Reading a minibinder's interface with a DUF6869 protein

The target is a DUF6869 domain-containing protein from Nitriliruptor alkaliphilus, possibly a single domain of it. Its site is built from helices and neighbouring loops, and mixes aromatic, small and charged side chains.

Target sequence: MQEDEGWGAGDLALYWRYVATFREAASRSERLWREASEVPIAAFLADQTSPSATPSEAVWETVMLLIETAPDDDALCWLGAGPVEDLAVHHGNAFIDQFVLAGRRDPRFRAALRCAWLDGASKQVRVALESLRSDR

Starting binder, 94 residues: DSIFILIIIRPGPGSIIIRVEIESDDDDEIDDLFSAIIEALASFDDVTVDRSDPDHLAITASPDDADAVLPILFPVLGIDDDDFNPVASVRRRR

Co-folded model of the target and the binder:
Amino acid sequence: MQEDEGWGAGDLALYWRYVATFREAASRSERLWREASEVPIAAFLADQTSPSATPSEAVWETVMLLIETAPDDDALCWLGAGPVEDLAVHHGNAFIDQFVLAGRRDPRFRAALRCAWLDGASKQVRVALESLRSDR
Amino acid sequence: DSIFILIIIRPGPGSIIIRVEIESDDDDEIDDLFSAIIEALASFDDVTVDRSDPDHLAITASPDDADAVLPILFPVLGIDDDDFNPVASVRRRR
């Protein structure tokens, strides 16, 4: 959990610059890959979503803040295929109520969920999240 | 008829993960494209290709290998590398 103040605008700006720079590196002939460990929000997410972690409520709050501040649909998809997927796969049972509530209320969160690969998640999580991504 | 290709590039532990998702009504076409990718990447000793789902293929490579892998994928998938967005949908007509 980030302490009493949470993530500030500078932390968010650095995270989204990291995401943009990573995406640009993938598209350029001189690709300069940056590691998550250099970016506080990215390091926090990598730590808290790992299979061996015991994530706090702060990880959920961080993910939702990123959903809210994502600059475009590609950034939402990035979050879906990254920290959203990792949280669902490794800790989805612990956060299943939050996933369901966010999936019902937030079209940006649903956009991120559509990019998540849930093959590794528990059956309970897969069933709950799939209905929120793919209504008949 | 069209084919929808989504490519997502994300970081992994000391690695780059390139994820390819293909939506098509023609499962044989998805199979052919993924087989072509696997064959095109067979010369890399340190590149892992995982096909966990019929529509999904994940390529794990070191950052240096990833720089070599991406230019190989573009012609196989019919993607112009000048227009490539690492999180992008590409519609290709047959």
């Amino acid at each position: 959990m980030q302490e009493d103040e949470g993530w500030g605008a500078g932390d968010l700006a650095l995270y989204w610059r990291y995401v943009a720079t990573f995406r640009e590196a993938a598209s350029r002939s001189e690709r300069l890959w940056r590691e998550a460990s250099e970016v506080p929000i990215a390091a926090f997410l990598a730590d808290q979503t790992s299979p061996s972690a015991t994530p706090s409520e702060a990880v959920w709050e961080t993910v939702m803040l990123l959903i809210e501040t994502a600059p475009d649909d590609d950034a939402l998809c990035w979050l879906g295929a990254g920290p959203v997927e990792d949280l669902a796969v490794h800790h989805g049972n612990a956060f299943i109520d939050q996933f369901v509530l966010a999936g019902r209320r937030d079209p940006r969160f649903r956009a991120a969920l559509r990019c998540a690969w849930l093959d590794g998640a528990s059956k309970q999580v897969r069933v709950a999240l799939e209905s929120l991504r793919s209504d008949r | 008829d069209s084919i929808f290709i989504l490519i997502i590039i994300r970081p992994g532990p000391g690695s780059i993960i390139i994820r390819v998702e293909i939506e098509s009504d023609d499962d044989d076409e998805i199979d052919d494209l993924f087989s072509a990718i696997i064959e095109a990447l067979a010369s890399f000793d340190d590149v892992t290709v995982d096909r966990s789902d019929p529509d999904h293929l994940a390529i794990t490579a070191s950052p240096d290998d990833a720089d070599a892998v991406l230019p190989i994928l573009f012609p196989v998938l019919g993607i112009d590398d000048d227009d490539f967005n690492p999180v992008a949908s590409v519609r290709r007509r047959r």

All structures and outcomes here are computed, and none comes from a binding experiment. Each variant makes substitutions in the best binder so far, the incumbent, and is compared with it.

What does R19K+H56K do to the starting design? It ranks better and becomes the incumbent. On the binder's second strand, Lys19 keeps the arginine's hydrogen bond to the backbone of target Ala81, its salt bridge with Glu85 and its packing on Trp117. On the fourth strand, Lys56 still lies against target Trp117 and adds a salt bridge with Asp119, a plausible benefit despite nearby Arg133. Binder Glu21 also gains a hydrogen bond to that tryptophan.

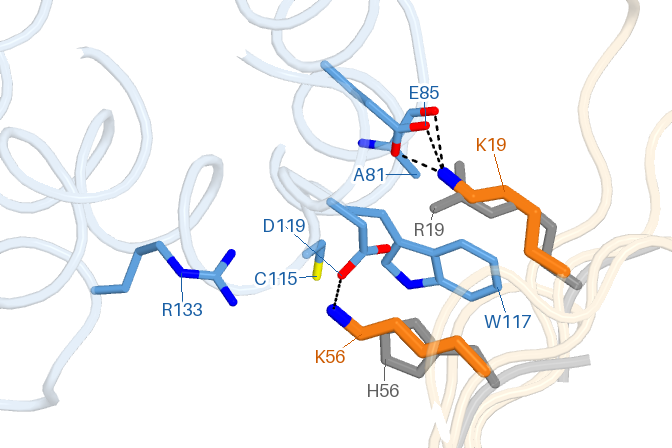
R19K+H56K near target Glu85, Trp117 and Asp119, with old side chains gray, new ones orange and target residues blue. Each close-up shows one of several predicted models, with close polar atoms joined by dashes; the discussion ignores those that don't recur across predictions.

How does K19L+D53H fare? It ranks far worse, with no reliable placement on the target. Leucine cannot reproduce the polar bonds of binder Lys19, which may outweigh any relief from removing the binder's loop residue Asp53 from beside the like-charged target Asp119.

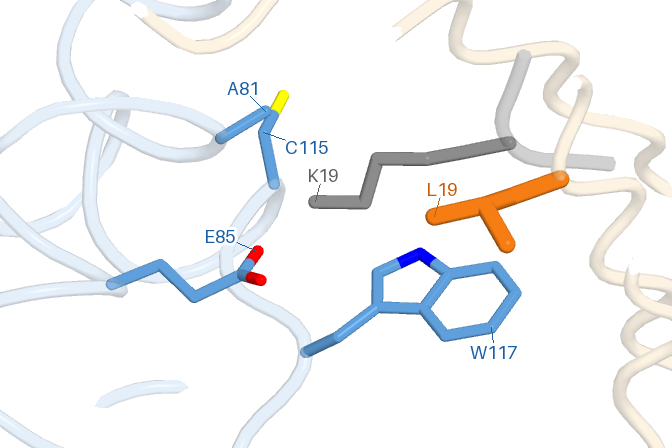
K19L beside target Ala81, Glu85 and Trp117.

What about L6Q+P86G? This pair is predicted to be helpful and is kept. Binder Gln6, on the first strand, grazes target Cys77 and Cys115, where leucine had no consistent contact. Glycine gives up most of the loop proline's packing on target Arg23 and Ser27, but neighbouring binder Asn85 gains a backbone hydrogen bond to Arg23. A more flexible loop may allow that bond.

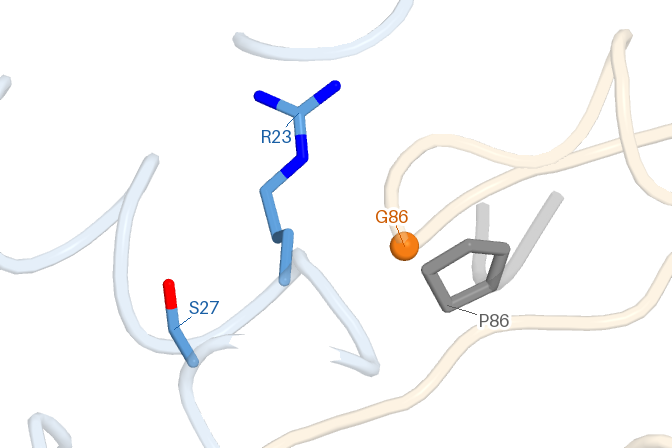
P86G beside target Arg23 and Ser27.

Where does Q6M+I8T+A58M land? It is far inferior by the score, and no dependable complex emerges. Binder Ile8, on the first strand, had rested on target Cys77 and Ala81, a nonpolar patch that probably suits threonine less. The methionines replace residues that only brushed the target, so crowding is another possibility.

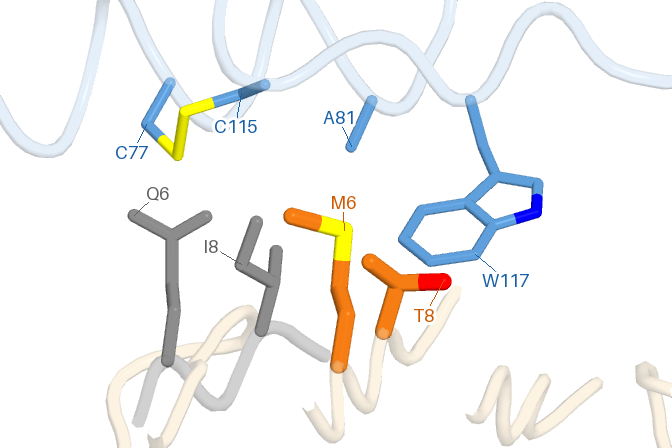
I8T and Q6M near target Cys77, Ala81 and Cys115.

Does R10Y+V20A change the ranking? It ranks worse. On the first strand, binder Arg10 had a salt bridge with target Asp86 and a hydrogen bond to the Ala81 backbone. Tyrosine exchanges these for packing on Trp78, Gly82 and Pro83, apparently a poor trade. Binder position 20 skims target Trp117 either way.

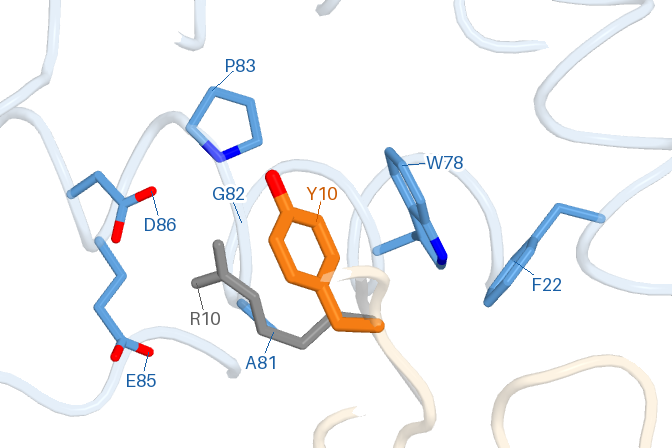
R10Y among target Trp78, Gly82, Pro83 and Asp86.

What follows from K19V+E21G? Binding is predicted to diminish sharply, and the binder finds no convincing position. Valine cannot bond to target Ala81 or Glu85 as the lysine does, while glycine removes binder Glu21's hydrogen bond to target Trp117 and may loosen the second strand.

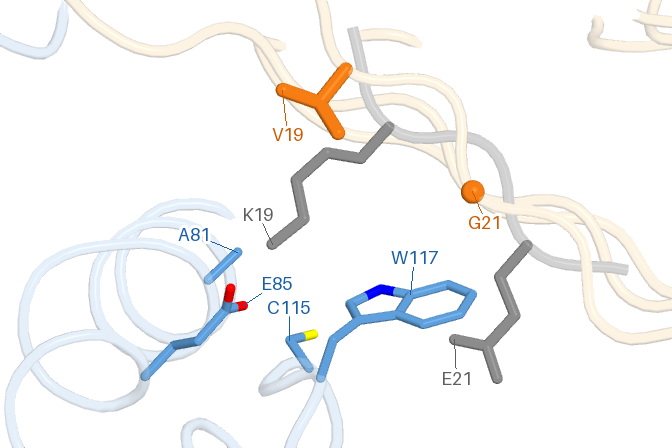
K19V beside target Ala81, Glu85 and Trp117.

And K56I+N85D? The variant ranks far worse, with its docking left uncertain. Isoleucine cannot continue binder Lys56's salt bridge to target Asp119. Aspartate adds negative charge to the binder loop that meets target Arg23, in a region that also holds acidic Glu24 and Asp74. Either substitution could be responsible.

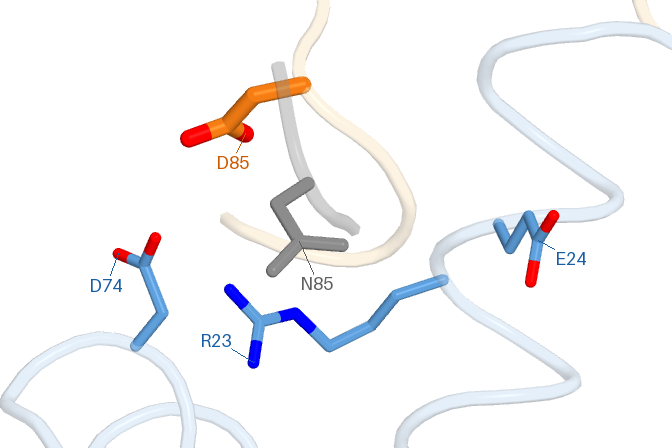
N85D near target Arg23, Glu24 and Asp74.

How does A58G+N85A compare? It is predicted to be very harmful. Yet binder Ala85 keeps the backbone hydrogen bond to target Arg23, and Gly58 still grazes Trp117. Binder Glu21 loses its bond to that tryptophan, but Gly86 gains one to target Arg23. These contacts do not explain so large a drop.

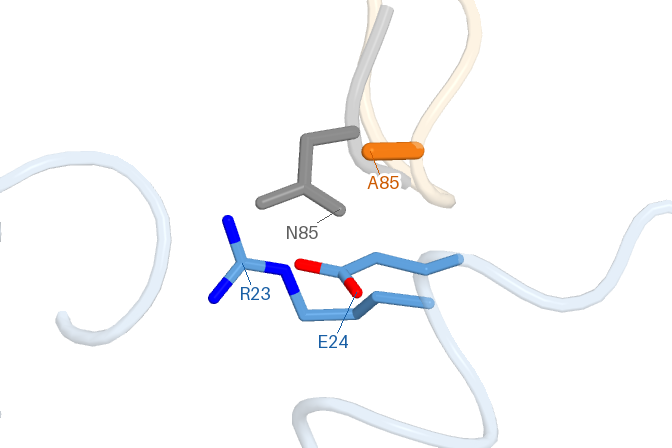
N85A beside target Arg23 and Glu24.

What happens with I16T+K19M+D64G? It ranks far below the incumbent. Binder Met19 packs on target Ala81 and Trp117 without the lysine's polar bonds. Thr16, on the second strand, loses isoleucine's contact with target Phe22, and Gly64, in the second helix, loses a salt bridge with target Arg31. All three uncharged replacements at position 19 appear in poor variants, suggesting that the charge matters, though none comes alone.

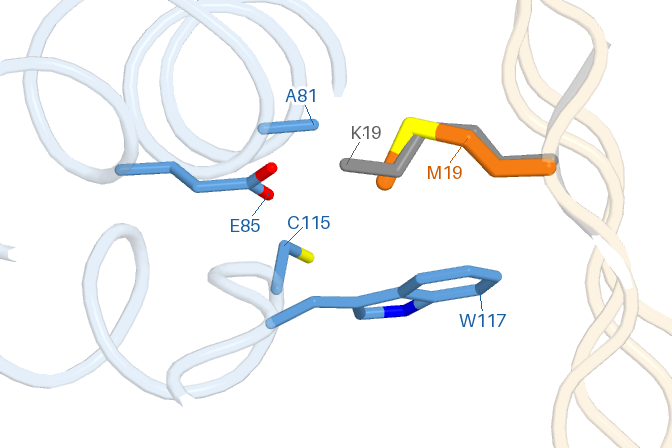
K19M beside target Ala81, Glu85 and Trp117.

What comes of D67A+D81P? It is superior by the score and takes over as incumbent. In the binder's second helix, Asp67 had touched target Ser29, whereas alanine meets Glu30. In a binder loop, Pro81 lightly touches target Ser27, where aspartate had no lasting contact. Shedding negative charge near an acidic target may help, as may a stiffer loop.

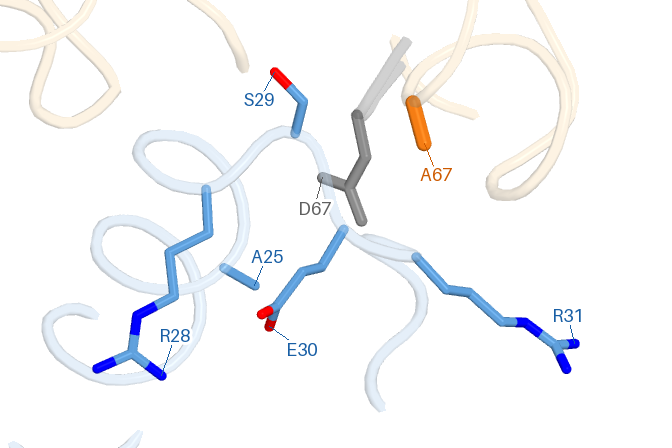
D67A near target Ser29, Glu30 and Arg31.

How is P11M+F74L judged? It ranks far worse. Binder Pro11, on the first strand, had packed on both target Phe22 and Trp78, and methionine keeps only Phe22, perhaps fitting this aromatic patch less well. Leu74, in the binder's second helix, also loses phenylalanine's faint contact with target Ser29.

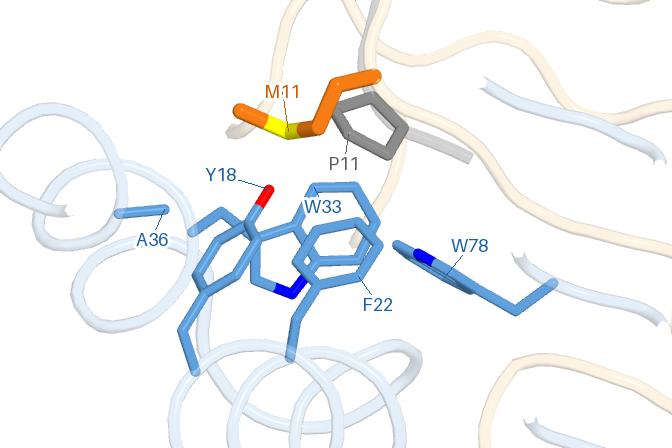
P11M near target Tyr18, Phe22 and Trp78.

What is the effect of F4N+E21Q? The pair is predicted to be harmful. Binder Gln21 forms a hydrogen bond to target Trp117, which glutamate now only brushes, and binder position 4 has no regular target contact before or after. The interface offers no explanation, though losing a hydrophobic strand residue might unsettle the binder's fold.

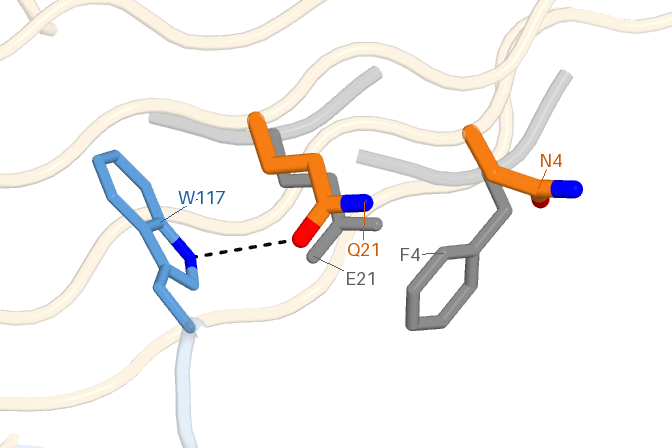
E21Q and F4N, with target Trp117 shown.

Where does I8V+P11D+D53L fall? It is predicted to boost binding and is carried forward. Binder Asp11 retains packing on target Phe22 and Trp78, and adds both packing and a hydrogen bond with Tyr18. Val8 stays on target Cys77 and Ala81 but leaves Cys115. Leu53 rests against target Asp119 without the former repulsion, although binder Asp55 now lies near that charge. Binder Arg10 trades its bond to target Ala81 for packing on Gly82. The new hydrogen bond and the removed acid are both plausible contributors.

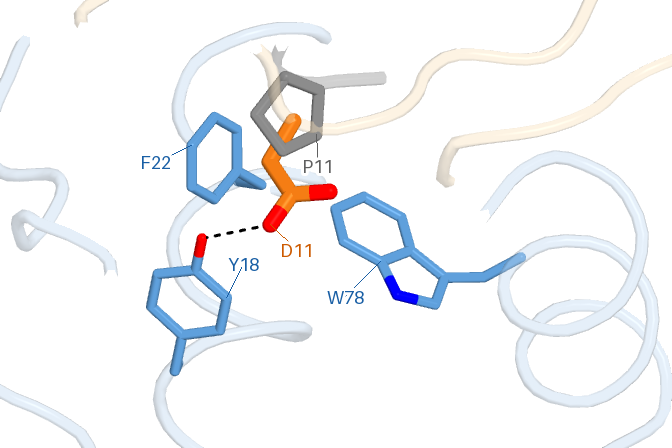
P11D among target Tyr18, Phe22 and Trp78.

What does I16K+L70Y bring? It is inferior by the score. Binder Lys16 still touches target Phe22, and Tyr70, in the second helix, still touches Ala26, but binder Asp11 loses target Trp78. These nonpolar contacts may suit the original aliphatic side chains better than a charge and a bulky ring.

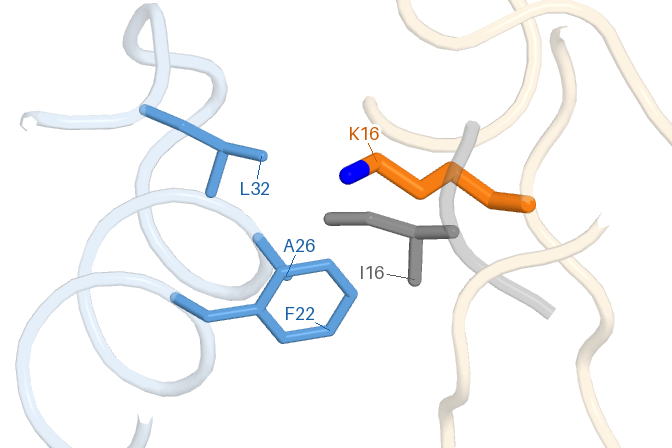
I16K near target Phe22, Ala26 and Leu32.

How about D11V+F84H+G86Y? The variant ranks far worse. Binder Val11 keeps target Phe22 but loses Tyr18 and Trp78. In the binder's loop, His84 gives up phenylalanine's packing on target Ala26 and its backbone hydrogen bond to Ser27. Tyr86 gains contact with target Arg23 and Ala26, apparently too little to compensate.

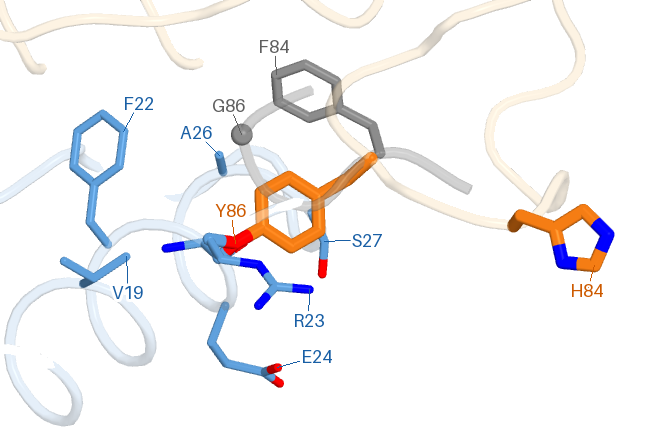
G86Y and F84H near target Arg23, Ala26 and Ser27, with the earlier binder superimposed on the new pose.

What results from E21I+L70K? It is predicted to diminish binding. Binder position 21 remains at the fringe of target Trp117, while Lys70 loses leucine's packing on target Ala26. That lost hydrophobic contact is the more visible candidate for the decline.

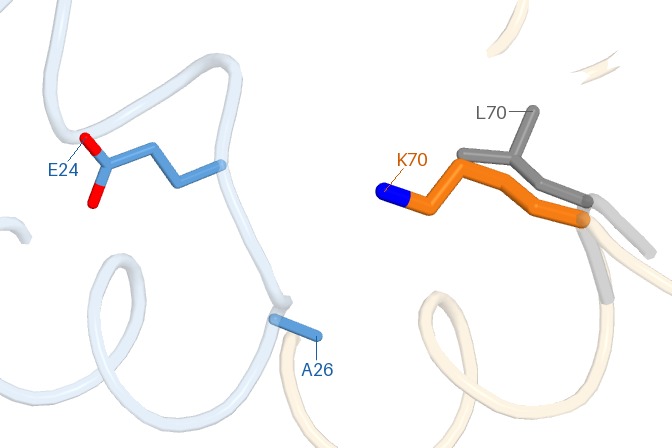
L70K near target Glu24 and Ala26.

How does R10S+K56H rank? It ranks worse, and the binder shifts on the target. Binder Ser10 hydrogen-bonds to the backbone of target Trp78 and Gly82 but lacks arginine's salt bridge with Asp86. His56 keeps target Trp117 and loses the bridge to Asp119. Binder Val8 also leaves target Ala81, and binder Asp11 leaves Phe22. The backbone bonds seem not to replace the charge pairs.

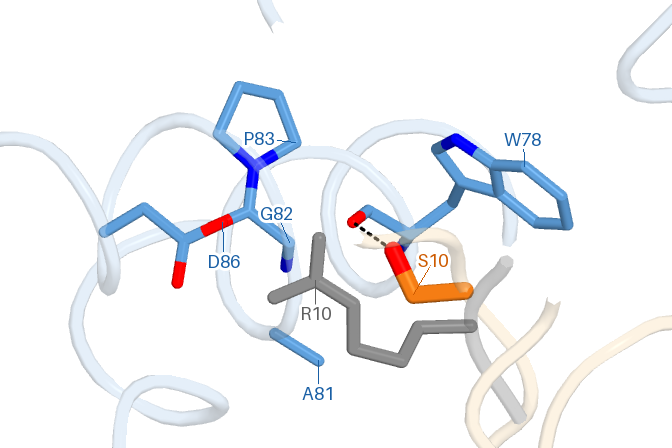
R10S near target Trp78, Gly82 and Asp86.

What does I9T+R10V+K56Y yield? It is far inferior by the score, with no trustworthy arrangement of the chains. Binder Ile9, on the first strand, had packed on target Phe22 and Trp78, and threonine offers less nonpolar surface. The other substitutions remove the positive partners of target Asp86 and Asp119. The combined loss may leave too little to hold the binder in place.

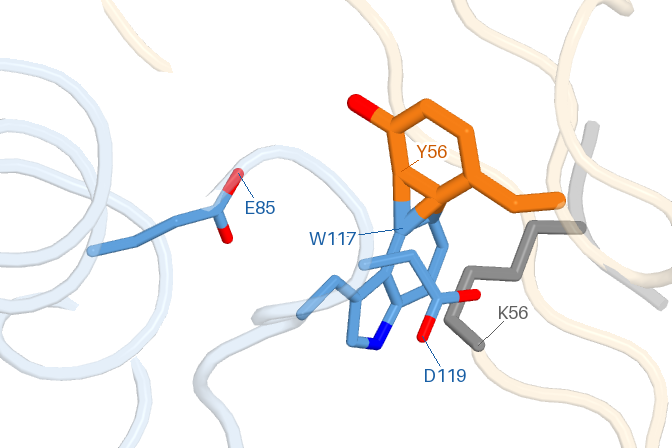
K56Y near target Glu85, Trp117 and Asp119.

The best design overall is the incumbent produced by I8V+P11D+D53L, which also carries R19K+H56K, L6Q+P86G and D67A+D81P. It ranks far better than the start, and its interface is predicted with confidence.

Final binder: DSIFIQIVIRDGPGSIIIKVEIESDDDDEIDDLFSAIIEALASFDDVTVDRSLPDKLAITASPDDAAAVLPILFPVLGIDPDDFNGVASVRRRR

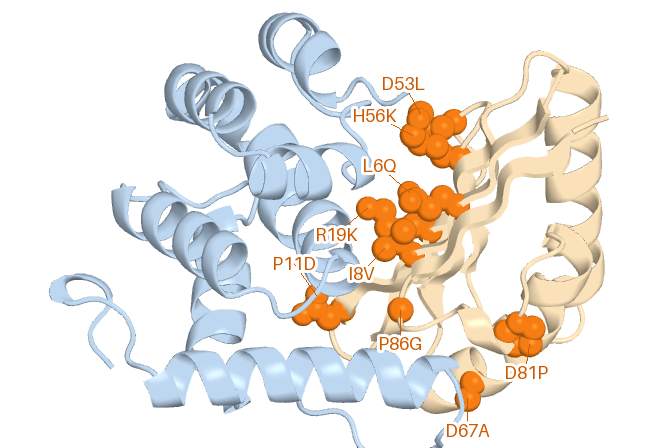
The final complex, with the target pale blue, the binder pale orange and side chains that differ from the start as orange spheres.

What does this target want from a binder? Since substitutions always come in groups, each preference is an inference. The predictions favor long, positive side chains facing the target's acids: binder Arg10 for Asp86, Lys19 for Glu85 and Lys56 for Asp119, with both lysines also lying against Trp117. They favor aliphatic packing from binder Val8 on target Cys77 and Ala81, from Ile9 on Phe22 and Trp78, and from Ile16 on Phe22. At binder position 11, they favor a compact residue that touches both of those rings and, as aspartate does, bonds to target Tyr18.

Further along, the predictions favor binder Leu70 and Phe84 against target Ala26, with the backbones of Phe84 and Asn85 bonding to target Ser27 and Arg23, and glycine at binder position 86. Binder Pro63 on target Trp33 and Val87 on Asp74 and Cys77 complete the interface but go untested. Uncharged residues at binder positions 53, 67 and 81 accompany gains. What the predictions disfavor is giving up the salt bridges for packing or backbone bonds, and putting polar or charged side chains at binder positions 8, 9, 16, 70 and 84.